One phenylalanine sat at the heart of this site, on a strand of the target, with a pair of helical leucines nearby and a nanobody loop lying alongside. The target was a bacterial PqqD family protein. Every structure and every verdict on binding that follows was predicted by computer, and none was measured.

The target sequence: MDRGTDPSPDVLHQELGGETVLLNLANEQYFGLDAVGTRVWQLLVETRRAPEVMARLQQEFEVTPERLQADLTALLSELVDAGLVRVGAG

The starting nanobody, numbered sequentially along its chain: QVQLQESGGGLVQAGGSLRLSCAASGSDLSYYFTGWYRQAPGKEREFVAGILRLGDTVYADSVKGRFTISRDNAKNTVYLQMNSLKPEDTAVYYCAVTPASGRSLFNIGPDGMDYWGQGTQVTVSS

Folding the sequences together gives this model.
Amino acid sequence: MDRGTDPSPDVLHQELGGETVLLNLANEQYFGLDAVGTRVWQLLVETRRAPEVMARLQQEFEVTPERLQADLTALLSELVDAGLVRVGAG
Amino acid sequence: QVQLQESGGGLVQAGGSLRLSCAASGSDLSYYFTGWYRQAPGKEREFVAGILRLGDTVYADSVKGRFTISRDNAKNTVYLQMNSLKPEDTAVYYCAVTPASGRSLFNIGPDGMDYWGQGTQVTVSS
């Protein structure tokens, strides 16, 4: 589905030297992102579309498309489960 | 396995200071997120302060400006300097860690921690 993939409006973020801390204000839960997670988050904020994030990451990392898609899908699922990202209304 | 031992707690008057230590063995703290958490009687354990793998720090709003977390990698020890203490800071303080190397997303709240110390009591009298 080509629905938007947006950072939740209830999430505050702070980038800290290549890492990120996220606070979900809806439930007051804190999360950390490592360097790779931080880059994915930056691209989600910028593009709000998972296929565009995938395309950008493929240009930035030397990794097979299959591995990148599996890793990105897993991370996006974790972000949605944590309430940090929303898939478009529907 | 990581083993954590807190020390430095005690009784102090409001406005005073304490420094807590969390000495680790069994693994190098530089591969972990390390946090301080506290639990007051009748309340849930809550996040106080954390230090990320690369040394960046994060604080709960209630302690920002008063508490400072730091890490000494040579001693494999994390510290919490607590200044301007208030009676509301009275709690058992715990250090805890979760692996941060090789993980894109990790929970740094109490529910996300893998190894815990036994805790040290801080009591702030009015």

That phenylalanine was the target's F31. The nanobody's CDR3 ran beside it, with S104, F106 and I108 making backbone hydrogen bonds to the target's D34, G32 and Y30. Binder L105 lay among target F31, L33, E78, L79 and L84. Meanwhile, CDR2 covered target L16, E19 and V21, and framework residue F47 rested on target Y30.

In each round, a script made one mutation in the best nanobody so far, which we will call the parent sequence. Only improvements were carried forward.

## Round 1: L52I

We begin in CDR2 with L52I, whose predicted effect was strongly negative. Leucine had rested on the target's E19 and V21, while isoleucine exchanged V21 for L16. Even a new salt bridge from binder R53 to target E19 did not compensate. Branching closer to the backbone may have made isoleucine a poorer fit.

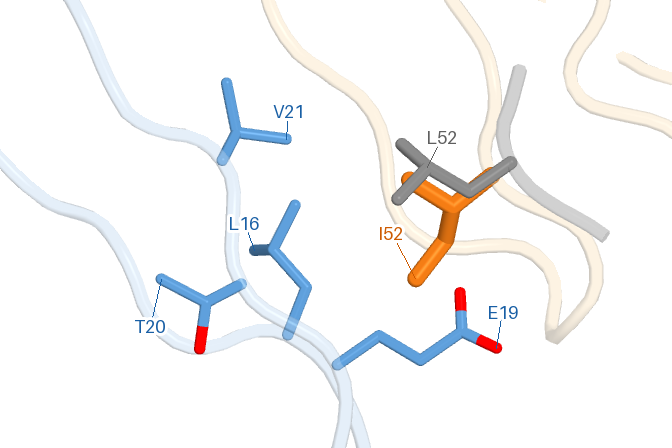
L52I near target L16, E19 and V21, with the old side chain gray, the new one orange and target residues blue. The close-ups each come from a single predicted structure, whose polar contacts are dashed; some don't hold up in repeat predictions, and the text doesn't count them.

## Round 2: S104Y

In CDR3, S104Y had a neutral predicted effect. Tyrosine kept serine's contacts with target D34 and L75, reached V36 and hydrogen-bonded to D71. So there was room for a ring here, but the extra contacts brought no apparent gain.

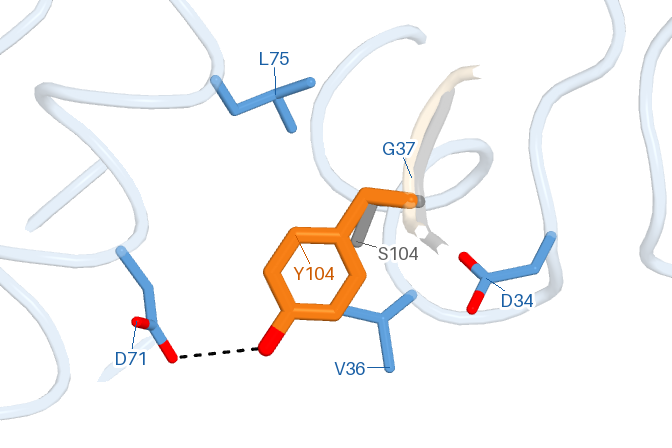
S104Y with target D34, V36, D71 and L75.

## Round 3: R103Y

Next door, the predicted effect of R103Y was heavily negative. Arginine had only grazed target D34, whereas tyrosine settled against V36, V40, L68 and D71. Binder S104 lost both its backbone bond to target D34 and its contact with L75, suggesting that the ring found its patch by pulling the loop out of place.

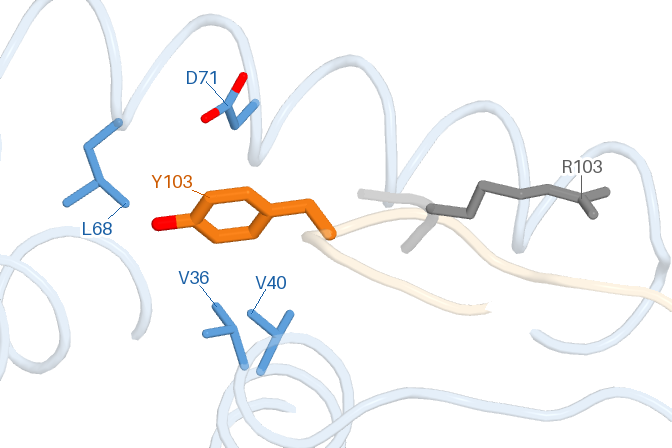
R103Y near target V36, V40, L68 and D71, with the old binder overlaid on the new pose.

## Round 4: S104P

For S104P, the predicted effect was positive, and it entered the parent sequence. Proline kept the backbone bond to target D34 and the packing on L75, while binder R103 gained its own backbone bond to D34. Proline restricts the backbone, so it plausibly held CDR3 in a shape suited to this surface.

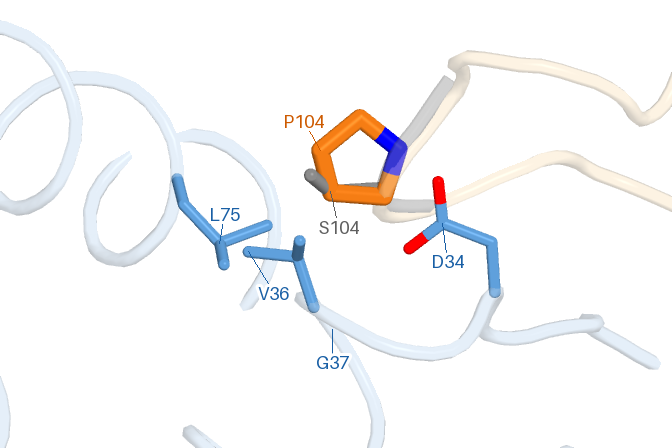
S104P beside target D34 and L75.

## Round 5: L105N

L105N, also in CDR3, produced a large negative predicted effect. Leucine had nestled among target F31, L33, E78 and L79. With asparagine, the complex could not be modelled reliably, so we have no new contacts to read. A polar amide was probably ill suited to this mostly oily pocket.

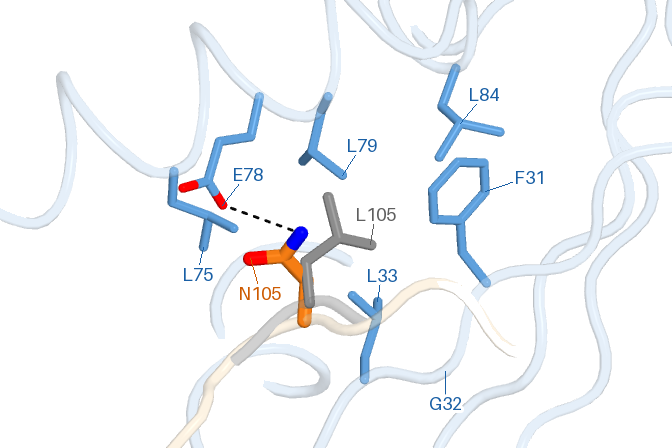
L105N with target F31, L33, E78 and L79.

## Round 6: R53F

Back in CDR2, R53F came out negative in the prediction. Arginine had hardly met target E19, and phenylalanine bonded to it only through the backbone. The contacts did not explain the loss, though the ring found nothing to pack against.

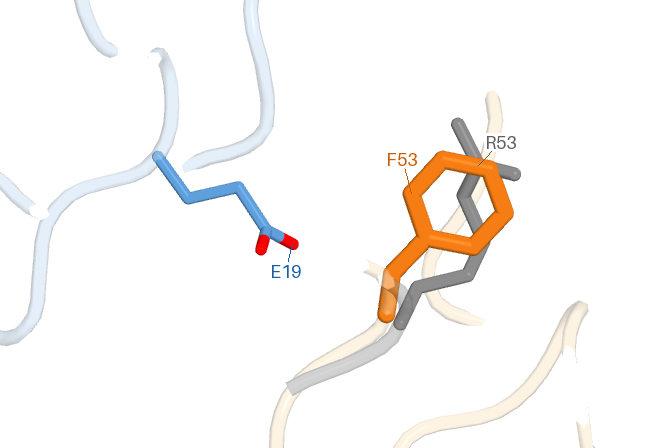
R53F next to target E19.

## Round 7: A100W

The predicted effect of A100W in CDR3 was sharply negative. Alanine had just brushed target D34; tryptophan pressed on D34 and E19 and hydrogen-bonded to the latter. However, the backbone bonds from binder L54 to target E19 and from binder R103 to target D34 disappeared. The bulky ring seemed to disturb both loops.

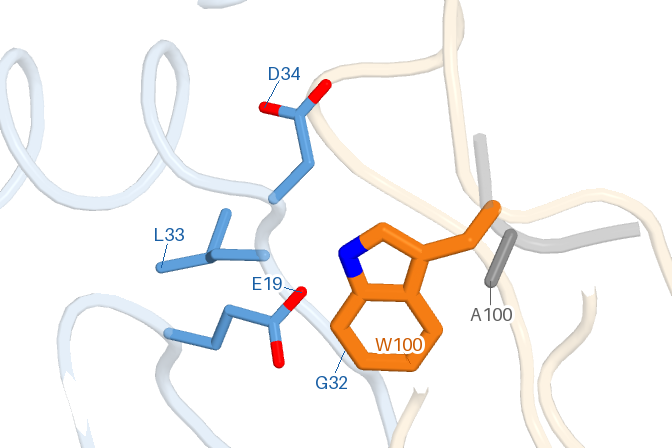
A100W near target E19 and D34.

## Round 8: L105T

With L105T, the predicted effect was strongly negative. Threonine touched target L75 and E78 but gave up leucine's contacts with F31, L33 and L79. Binder R103 and F106 also lost their hold on target D34 and L33, respectively. Threonine was probably too short and polar to fill the pocket.

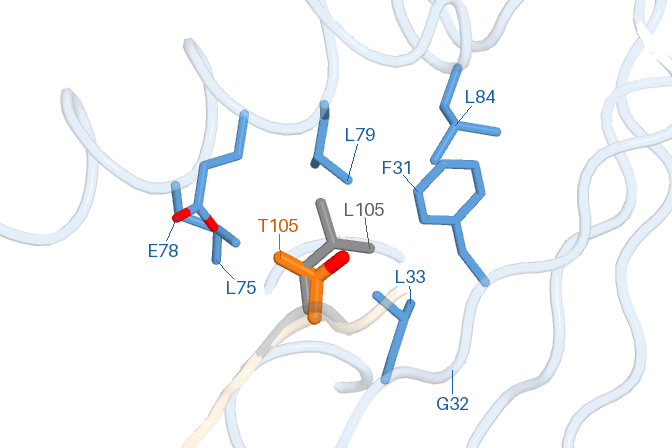
L105T with target F31, L33, L75, E78 and L79.

## Round 9: R53S

R53S left the prediction essentially unchanged. Where arginine had made only glancing contact, serine hydrogen-bonded to target E19 through both side chain and backbone. Since this mutation was tolerated, lost positive charge alone was unlikely to explain the result with phenylalanine.

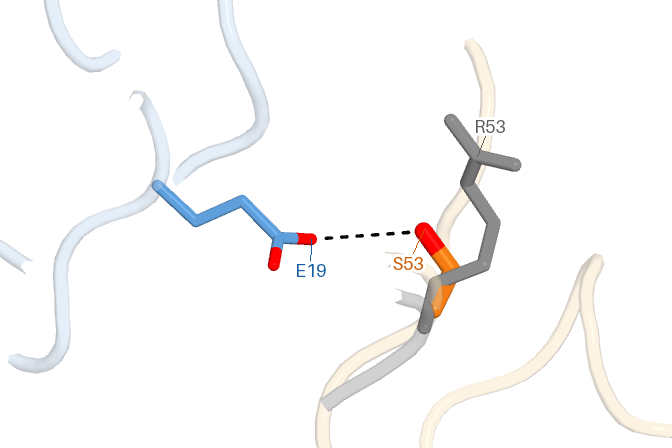
R53S next to target E19.

## Round 10: I108L

Further along CDR3, I108L was neutral in its predicted effect. Leucine preserved the backbone bond to target Y30 and the packing on Y30 and F31, adding V21 and G32. Either isomer apparently covered this aromatic stretch well enough.

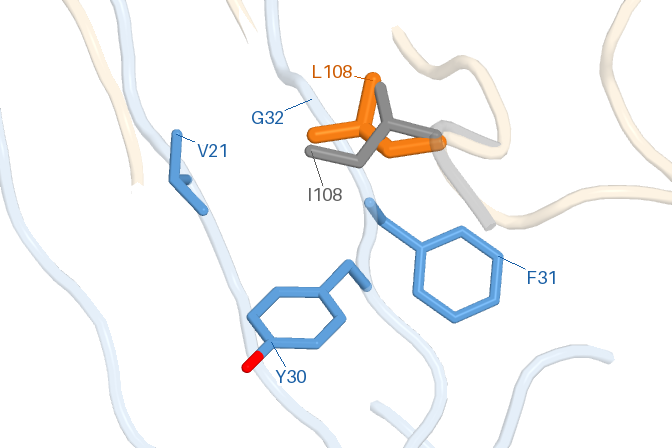
I108L against target V21, Y30, F31 and G32.

## Round 11: R103S

R103S had a negative predicted effect. Serine hydrogen-bonded to target E78, but arginine's backbone bond to D34 was gone. That looked like a poor trade, perhaps because the backbone bond helped to seat the loop.

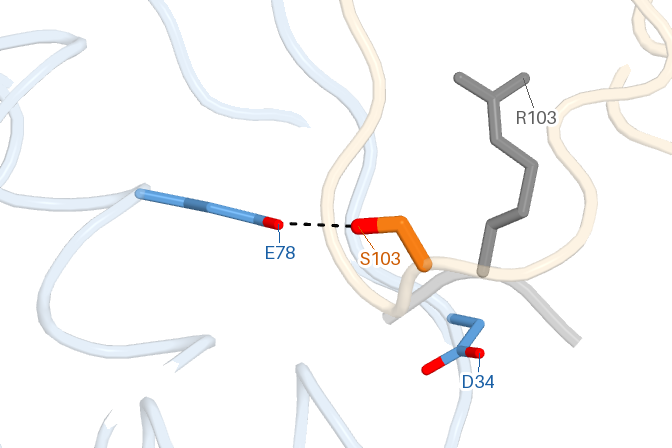
R103S with target D34 and E78.

## Round 12: R103H

The predicted effect of R103H was negative too. Histidine only skimmed target D34 and lost the backbone bond. Arginine had now outperformed tyrosine, serine and histidine without any salt bridge of its own, so it may have acted through loop shape or longer-range attraction to this acidic surface.

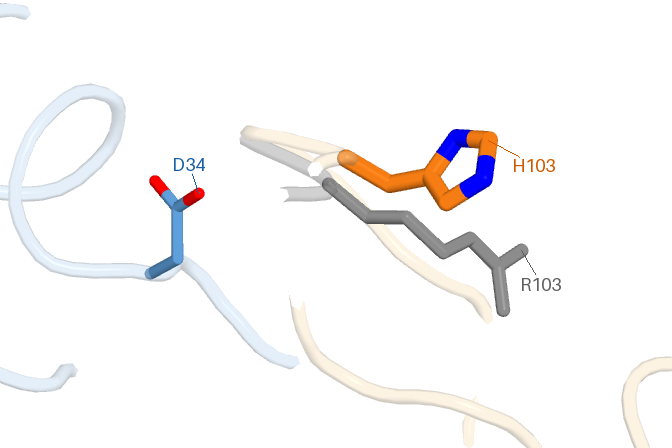
R103H near target D34.

## Round 13: T57Y

In CDR2, T57Y made no appreciable difference to the prediction. Threonine had lightly brushed target Q14 and L16, and tyrosine brushed only L16. This side chain seemed to lie outside the working interface.

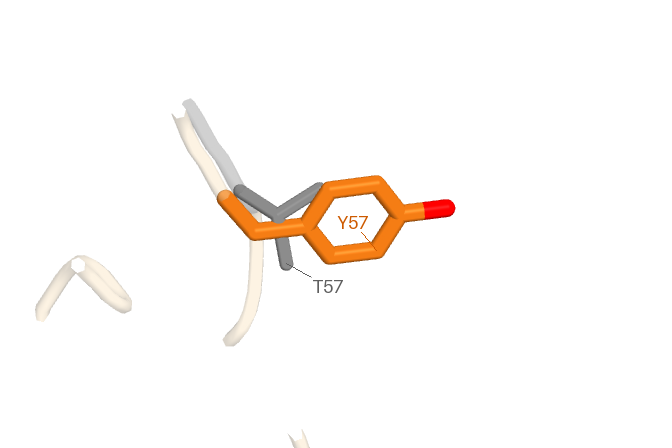
T57Y, with no target residue close enough to be drawn.

## Round 14: F106Y

The CDR3 mutation F106Y gave a positive predicted effect and joined the parent sequence. Tyrosine kept the backbone bond and packing at target G32, a glycine that leaves room for a ring, but lost contact with L33. In CDR2, binder L52 gained target L16, and binder D56 no longer sat close to the like-charged target E19. The hydroxyl made no bond to the target, so the benefit may have been indirect.

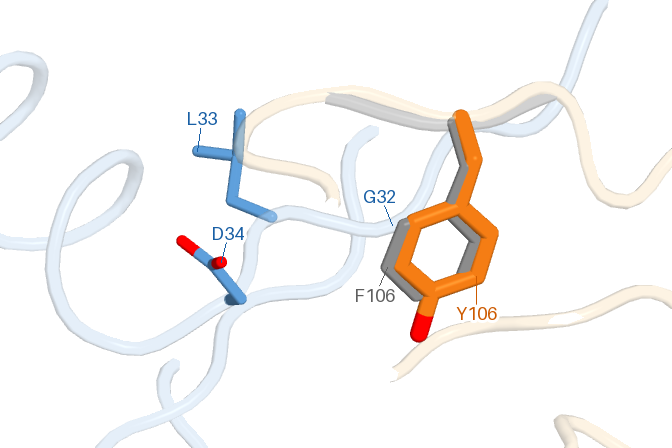
F106Y with target G32, L33 and D34.

## Round 15: L54R

Neutral was the predicted effect of L54R in CDR2. Arginine lay against target E19, as leucine had, and added a hydrogen bond to the backbone of G17. Binder L52 lost its contact with target E19, so gain and loss may have cancelled.

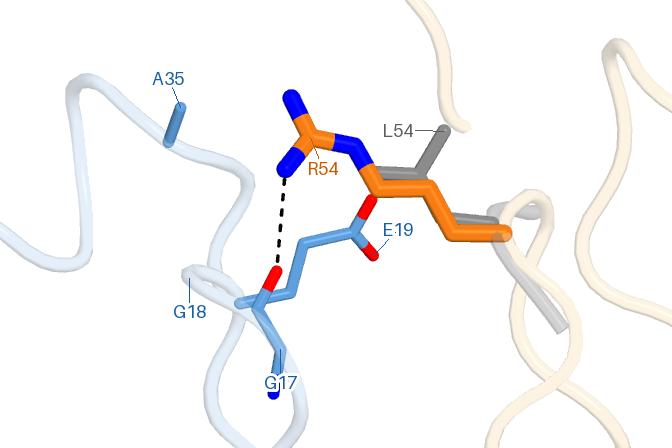
L54R beside target G17 and E19.

## Round 16: D56W

For D56W, also in CDR2, the predicted effect was negative. Aspartate had rested on target L16. Tryptophan covered L16 and G17 and hydrogen-bonded to the backbone of L16. These added contacts offered no clear reason for the decline, although the ring may have been too bulky here.

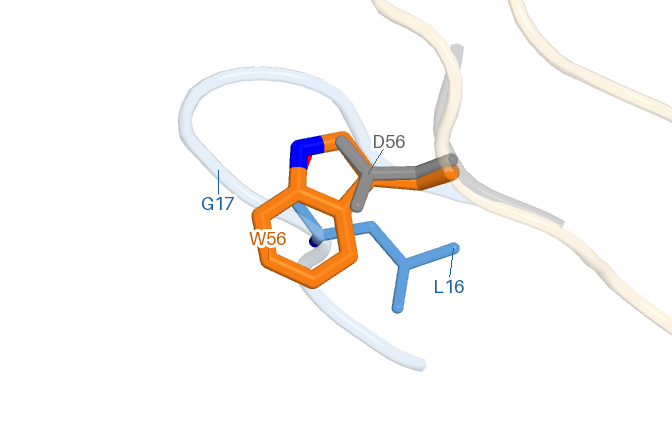
D56W against target L16 and G17.

## Round 17: L105W

L105W was strongly negative in its predicted effect. Tryptophan touched target F31 and L75 and hydrogen-bonded to E78, but missed leucine's partners L33 and L79. Binder P104 came away from target L75, and binder R103 lost its bond to target D34. Taken with asparagine and threonine, this suggested a pocket selective for both size and nonpolar character.

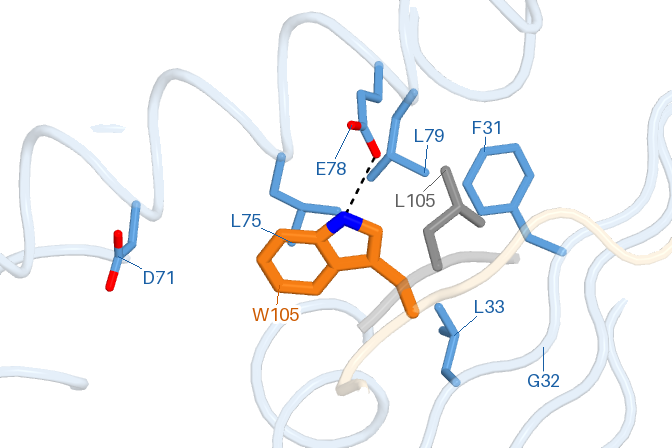
L105W with target F31, L33, L75, E78 and L79.

## Round 18: P104L

A large negative predicted effect followed P104L. Leucine kept proline's contacts with target D34 and L75 and added V36 and G37, yet binder R103 lost its backbone bond to D34. As with tyrosine earlier, extra packing did not help, which supported the idea that proline contributed by shaping the loop.

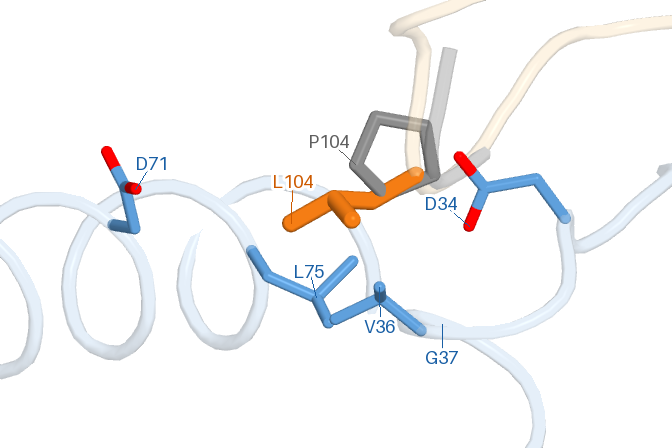
P104L with target D34, V36, G37 and L75.

## Round 19: D56N

The predicted effect of D56N was positive, and it was kept. Aspartate had simply packed on target L16. Asparagine retained that contact and hydrogen-bonded to Q14 and E19, including their backbones. Binder T57 gained a backbone bond to target Q14, and binder V58 reached target Y30. Tryptophan had also removed the charge, so the advantage probably lay in a compact amide that could both donate and accept hydrogen bonds.

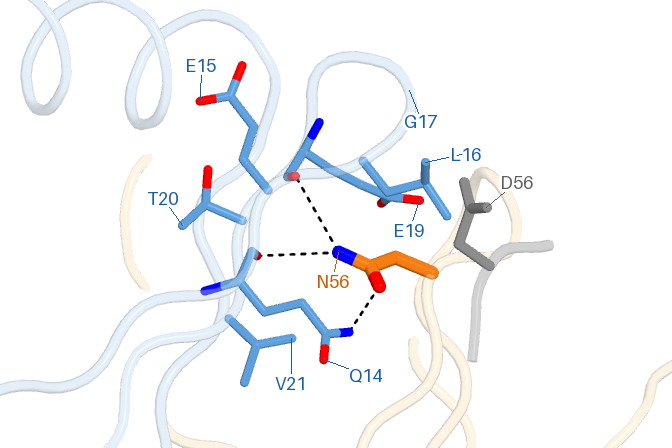
D56N among target Q14, L16 and E19.

## What the target wants

The best design carried S104P, F106Y and D56N. It was predicted to be far better than the starting nanobody, with a confidently modelled interface.

Its sequence: QVQLQESGGGLVQAGGSLRLSCAASGSDLSYYFTGWYRQAPGKEREFVAGILRLGNTVYADSVKGRFTISRDNAKNTVYLQMNSLKPEDTAVYYCAVTPASGRPLYNIGPDGMDYWGQGTQVTVSS

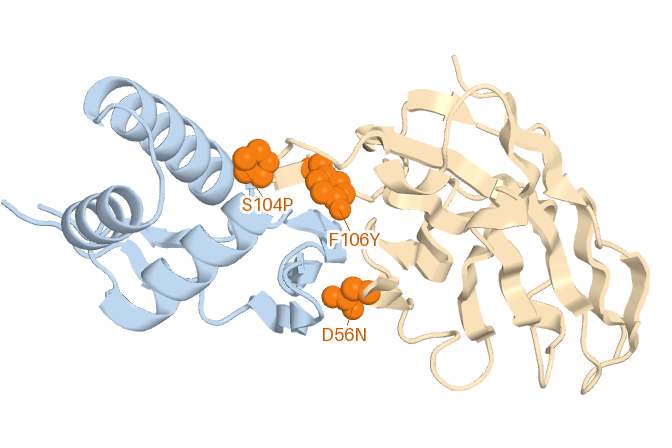
The final complex, with the target pale blue, the binder pale orange and side chains that differ from the start as orange spheres.

So what did the predictions favor? Above all, they favored a CDR3 whose backbone bonded to target Y30, G32 and D34, with leucine at binder position 105 filling the pocket formed by target F31, L33, E78 and L79. Around that anchor, they preferred arginine at 103, proline at 104, tyrosine at 106 over target G32, and isoleucine or leucine at 108 against target Y30 and F31.

In CDR2, they favored leucine at 52 against target E19 and V21, and a small, neutral amide at 56 to bond with target Q14 and E19. Binder positions 54 and 57 tolerated the changes tried, and 53 accepted serine.

The things to avoid were polar or oversized residues at binder position 105, isoleucine at 52, leucine at 104, and large rings at 53, 56, 100 or 103. Extra contacts alone were a poor guide: whenever a mutation cost CDR3 a backbone bond to target D34, the predicted effect was negative.